# Mutating a minibinder against a DUF4160 protein

The target was the DUF4160 domain-containing protein from *Butyrivibrio proteoclasticus*.

Target sequence: MPSFPNLLGFKIFIWSNEGCPLEPAHIHVTDNIPSKNATKFWILSNGKVELASNGSHLSEKDLSRLKRALEDYTDVYVAKWEAYHNVKATFHDKMN

Starting binder sequence: QNLANLSPKVMRSAIKMIVMMLNESPKVSKADKARGRRLQRRFKTASAREKARIFREVNAIAKRALGGTMLFLNDDD

In silico complex, binder last:
Amino acid sequence: MPSFPNLLGFKIFIWSNEGCPLEPAHIHVTDNIPSKNATKFWILSNGKVELASNGSHLSEKDLSRLKRALEDYTDVYVAKWEAYHNVKATFHDKMN
Amino acid sequence: QNLANLSPKVMRSAIKMIVMMLNESPKVSKADKARGRRLQRRFKTASAREKARIFREVNAIAKRALGGTMLFLNDDD
């Protein structure tokens, strides 16, 4: 399970997904123990992020701060995603 | 495999992340913090070959000073 430096005191990580097909690129965040149900953000093709689910029950204030902070590093997250899964990433905003 | 073929844009963002980690760690020497910041500044105007060299050097500082968990080249140390 790849992880990254904390942002705003939150753990940032890629969850290992056993199921197929592989989802579009995304990142998990939590203030607790990493899990598959942690708060999830889609990484969009433009480098922005979009909340997919809030399983860690983060406040709207924290979600807003995280969105802005994560967007500085989405290039890194996508590169690590592709290396970890050994595939080219697809993006939620390009799924029609 | 293309794990080592990071674009300059990805390298720049990764360097920014590593320099943040170095600056926030109380156990990292002032010299290593300053070198990280200097390498980040030089990266902007460096040639493609020098960009790759700077990226490797920043990762080497992180590995030595922090235990290096955020490396795209030899990510596992």

All structures and outcomes here were computed, not measured in an assay.

## The first helix and the binder's tail

K9Y with D75Q was predicted to weaken binding. K9, on the binder's first helix, had formed a salt bridge with target D75, while the binder's own D75, in its C-terminal tail, had paired with target K80. The neutral replacements lost both bridges and the pose shifted, suggesting that charge pairing helped position the binder.

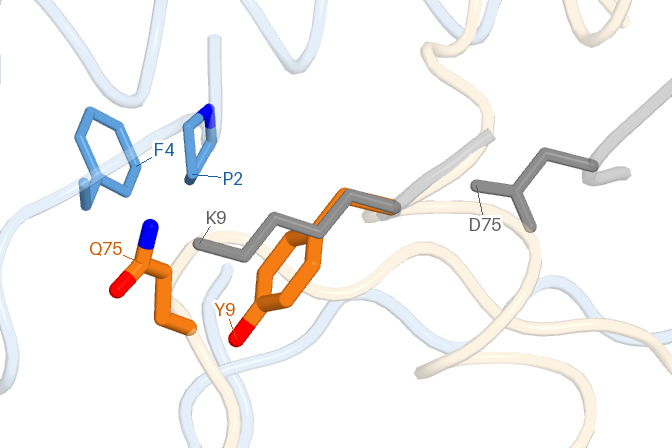
D75Q and K9Y, with the old binder laid onto the new pose, old side chains gray, new ones orange, and target P2 and F4 blue. Dashes in these pictures mark polar contacts in a single prediction; a bond that most other predictions lack is treated as absent in the text.

The K9Y and K16N pair seemed to hurt modelled binding. Y9 only grazed target D75. Binder K16 had bridged to target D72 and rested against Y73, whereas the shorter, uncharged asparagine merely brushed Y73. Either loss could have been responsible.

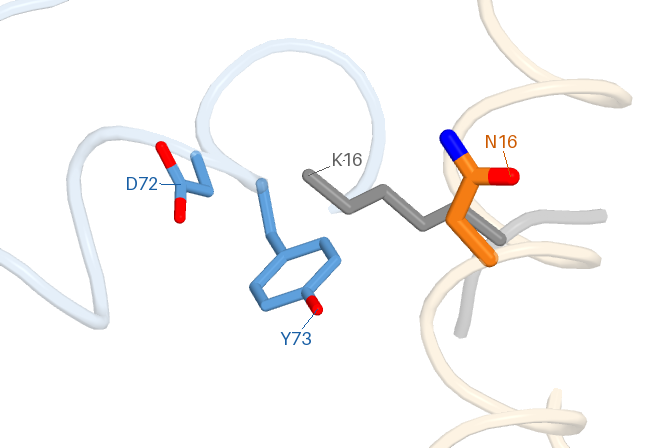
K16N beside target D72 and Y73.

M20L with D75S was computed to be unfavorable. Binder M20 had lain against target L7, but leucine, branched and shorter in reach, made only slight contact with target Y73. Serine also gave up the tail's salt bridge to target K80.

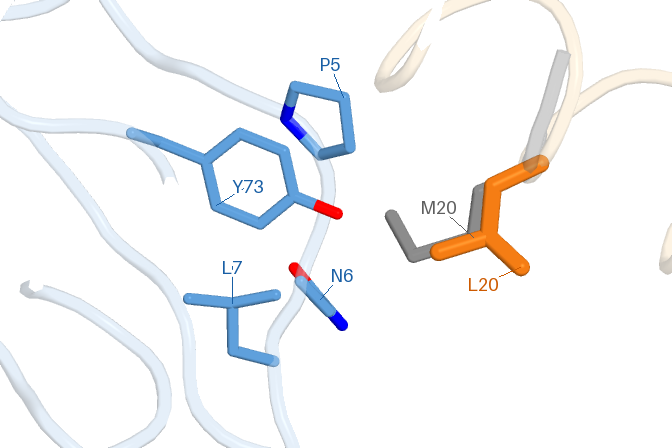
M20L with target P5, N6, L7 and Y73.

The Q1M, L3I, V10I and D75P mutant was predicted to bind far less favorably than the working design, still the starting sequence. Binder V10 had sat against target D75 and A79, while Q1 and L3 had no stable contacts. The mutant could not be placed reliably, so crowding by isoleucine and loss of the tail's charge remained only possible causes.

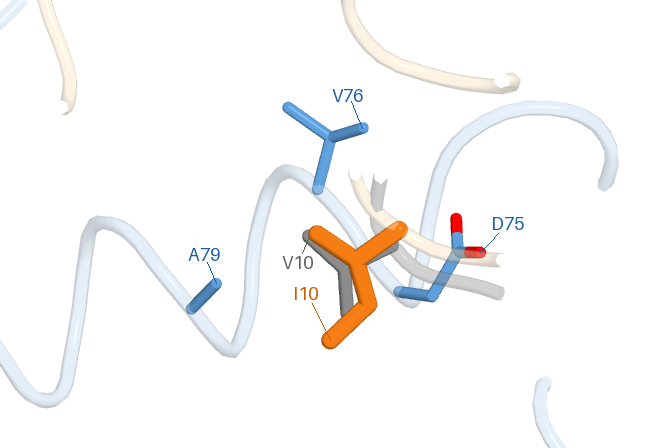
V10I with target D75, V76 and A79.

## The rim and nearby positions

Carrying M11Q and L71S, the binder was predicted to bind more strongly, and it became the working design. Position 11 had no lasting target contact in either form. On the fourth helix, S71 kept leucine's light touch on target K80 and added one on S3. Both mutations removed hydrophobic side chains that the interface hardly used, but the contacts did not explain the gain.

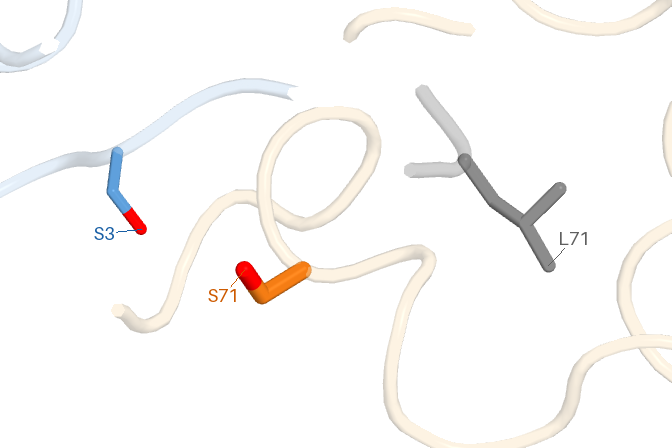
L71S near target S3, with the old binder laid onto the new pose.

The computed effect of N2L, K9R, R49A and K63F was positive, and all were carried forward. Unlike asparagine, L2 settled against target A79 and K80, plausibly using alanine's methyl group and lysine's hydrocarbon stem as a nonpolar surface. R9 preserved the salt bridge to target D75, and positions 49 and 63 on the third helix stayed out of the interface. No single mutation could be credited.

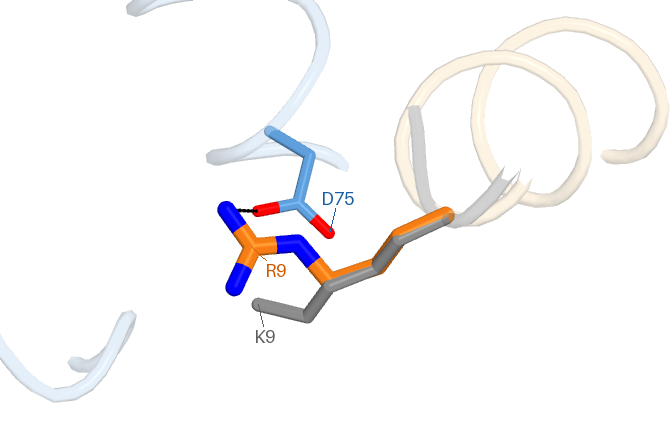
K9R beside target D75.

A62G with T69E improved predicted binding, and both joined the working design. These positions, on the third and fourth helices, held no stable target contact before or after, leaving the gain unexplained.

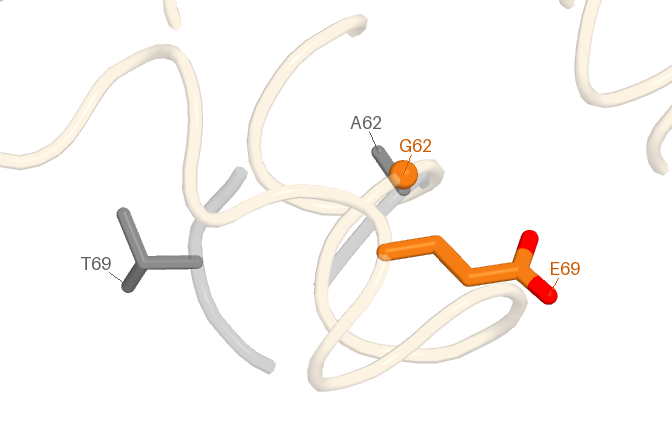
A62G and T69E, with no target residue close enough to be drawn.

## The acidic patch and its hydrophobic neighbors

Together, R9V, S13R, F72Y and N74Q seemed to hurt greatly in the model, leaving no reliable pose. Binder R9 and S13 had held target D75 through a salt bridge and a hydrogen bond. On the fourth helix, F72 had covered target F4, P5 and V76, and both it and binder N74 had made backbone hydrogen bonds to target K80. With both regions altered, the cause could not be isolated.

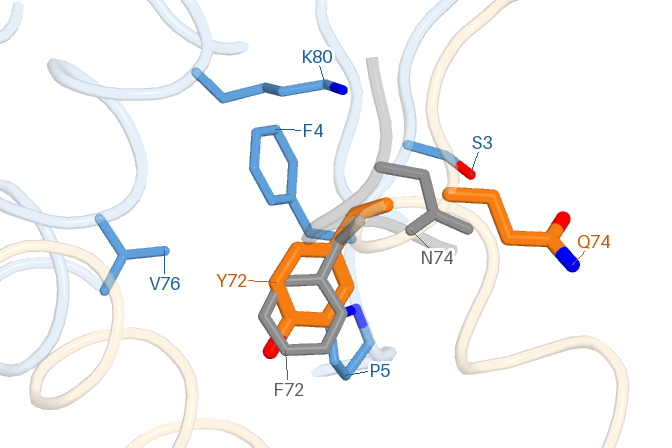
F72Y and N74Q with target S3, F4, P5, V76 and K80.

R9I with S13A was computed to be strongly unfavorable. No dependable pose emerged. Neither new side chain could donate a hydrogen bond or offer a positive charge, so losing the polar partners of target D75 was a likely explanation.

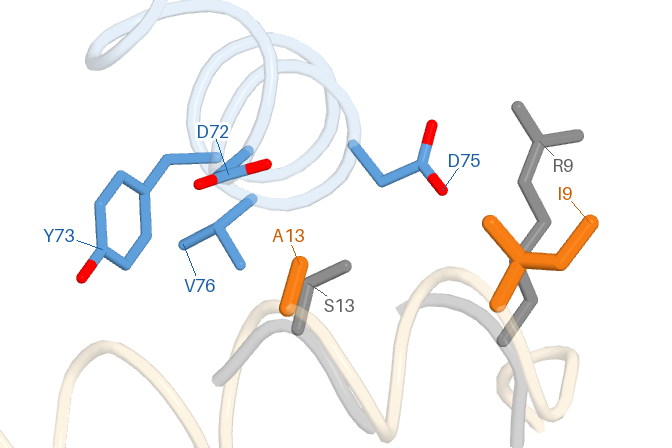
S13A and R9I with target D72, Y73, D75 and V76.

The L6Y, M17V, M20Y and D77I mutant was predicted to bind less favorably than the working design. On the first helix, M17 had reached target P5, Y73, V76 and Y77, but the shorter valine kept only P5 and Y73. I77 lost the tail's contact with target M1 and P2, and binder L2 left target A79. Y20 retained target L7 and hydrogen-bonded to the L8 backbone, while Y6 only skimmed the target. The lost packing may have outweighed the new contacts.

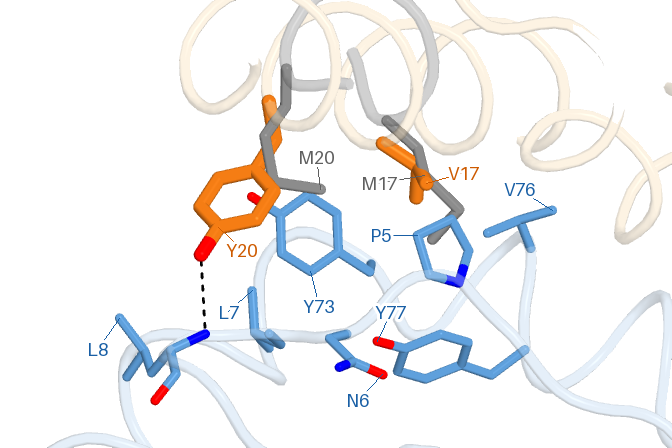
M17V and M20Y with target residues including P5, L7, L8, Y73, V76 and Y77.

Carrying R9K, A14E, F72Y and D77R, the binder was expected to be far weaker. It had no trustworthy pose. Lysine had already served at position 9, making it an unlikely cause. More plausibly, E14 brought charge near hydrophobic target V76, the Y72 hydroxyl disturbed packing on target F4 and P5, or R77 disrupted the tail's contact with target M1 and P2.

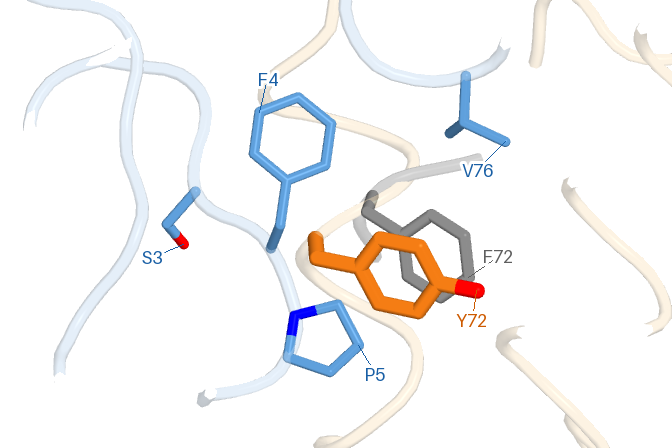
F72Y with target S3, F4, P5 and V76, with the mutant laid onto the earlier design's pose.

The predicted effect of K16Y with N74E was strongly negative. Y16 still lay against target D72 and Y73 but could not form a salt bridge, and E74 kept the backbone hydrogen bond to target K80. Binder S13 shifted its hydrogen bonding from target D75 to nearby backbone, and binder D77 left target P2. These modest changes did not clearly account for so large a drop.

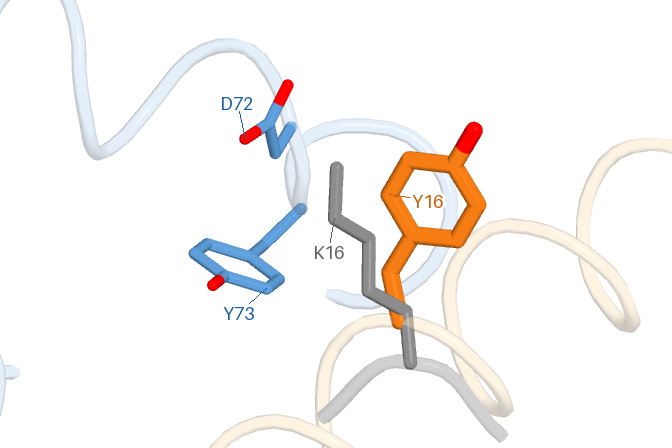
K16Y beside target D72 and Y73.

R9K, S13D, K16D and A31E greatly weakened predicted binding, and the binder could not be placed with confidence. The new aspartates replaced the partners of target D75 and D72, so repulsion between like charges was a reasonable inference. Binder A31, on the second helix, had made no lasting target contact.

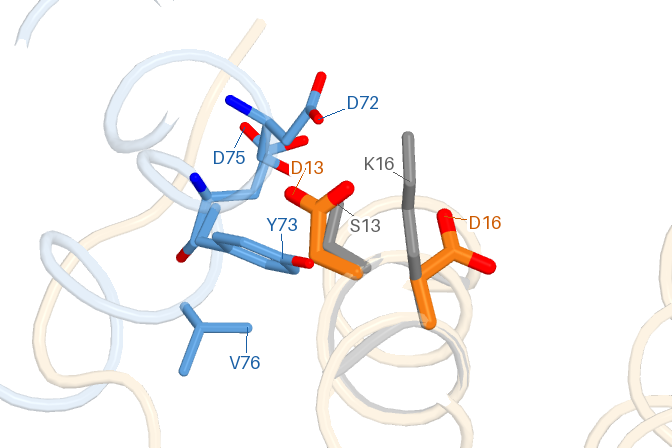
S13D and K16D with target D72, Y73, D75 and V76, with the mutant laid onto the earlier design's pose.

## The surface around target P5

The L6T and F72M pair seemed to hurt computed binding. M72 still met target F4 and P5 but lost V76 and the backbone hydrogen bond to K80. In the N-terminal loop, T6 lost a faint contact with target A79. Binder L2, V10 and S13 also lost contacts, suggesting that the disturbance spread beyond the mutated sites.

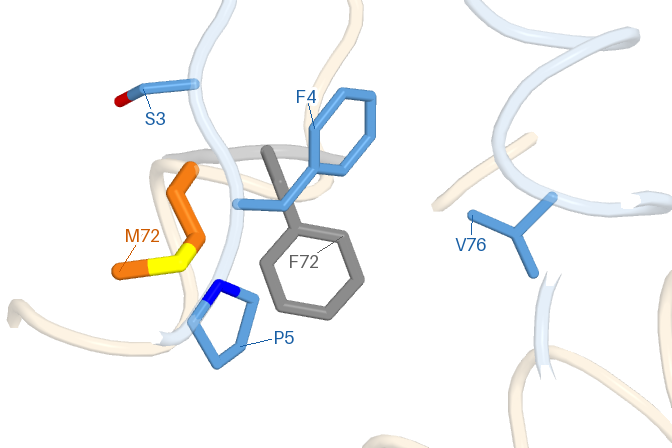
F72M with target S3, F4, P5 and V76.

A14V with M17R was predicted to be highly unfavorable, and no reliable pose was found. Arginine probably put a charge into the largely nonpolar site that binder M17 had filled. Valine may also have crowded target V76, which the small A14 had just grazed.

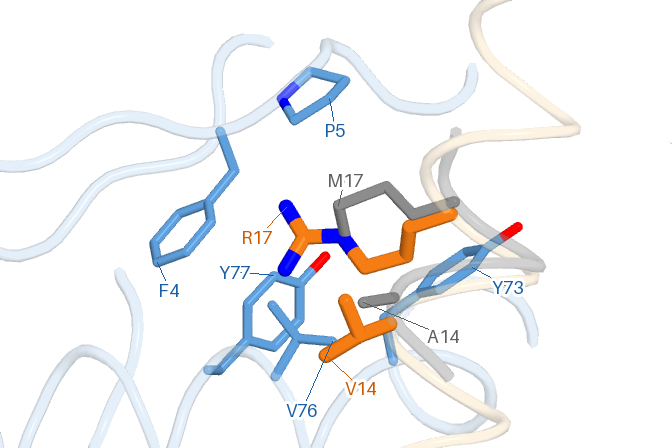
M17R and A14V with target F4, P5, Y73, V76 and Y77, with the mutant laid onto the earlier design's pose.

The M17F and M20V mutant was computed to bind far less favorably than the working design. F17 kept target P5, Y73 and Y77 but lost V76, while V20 lost target L7 and scarcely reached Y73. Both replacements were hydrophobic, which suggested that methionine's length and flexibility mattered at one or both positions.

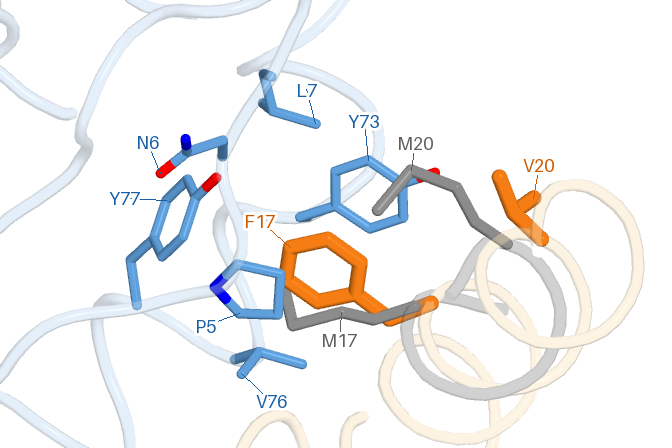
M17F and M20V with target P5, N6, L7, Y73, V76 and Y77.

Carrying K16R and F72R, the binder was predicted to bind about as well as the working design, which was retained. R16 stayed against target D72 and Y73 without the salt bridge. R72 lost the hydrophobic packing but kept its backbone hydrogen bond to target K80. Binder L73 and D75 replaced N74 in backbone bonding to K80, and binder S13 switched from target D75 to the D72 backbone. These new bonds may have compensated, since neither the position 16 bridge nor the position 72 ring proved indispensable.

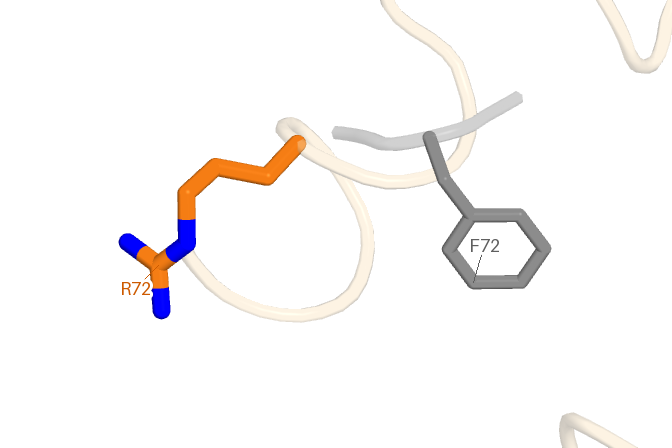
F72R, with the old binder laid onto the new pose and no target residue close enough to be drawn.

## The interface as a whole

The best design carried N2L, K9R, M11Q, R49A, A62G, K63F, T69E and L71S, and was predicted to bind far better than the start.

Final binder sequence: QLLANLSPRVQRSAIKMIVMMLNESPKVSKADKARGRRLQRRFKTASAAEKARIFREVNAIGFRALGGEMSFLNDDD

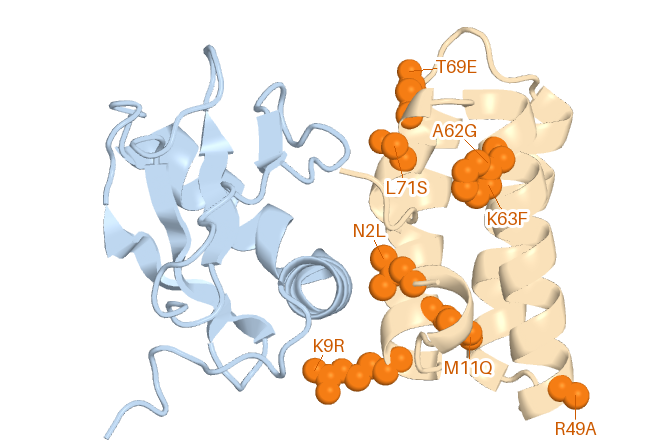
The final complex, with the target pale blue, the binder pale orange, and side chains that differ from the start as orange spheres.

The predictions favored a first helix that matched both acidic and hydrophobic patches, although every preference was inferred from combined mutations. Facing target D75 and D72, they favored arginine or lysine at binder positions 9 and 16, and a small hydrogen-bond donor, serine, at 13. Over target P5, L7, Y73, V76 and Y77, they favored flexible methionines at 17 and 20, supported by the untested M21.

Around this core, the best design placed L2 on target A79, V10 on target D75, and F72 on target F4, P5 and V76, though arginine at 72 was tolerated alongside K16R. Its tail reached target K80 through N74, and target M1 and P2 through D77.

The predictions argued against combinations that removed the positive charge at 9 or 16, set acids opposite the target's aspartates, enlarged A14, or exchanged M17 and M20 for shorter, aromatic or, at 17, charged side chains.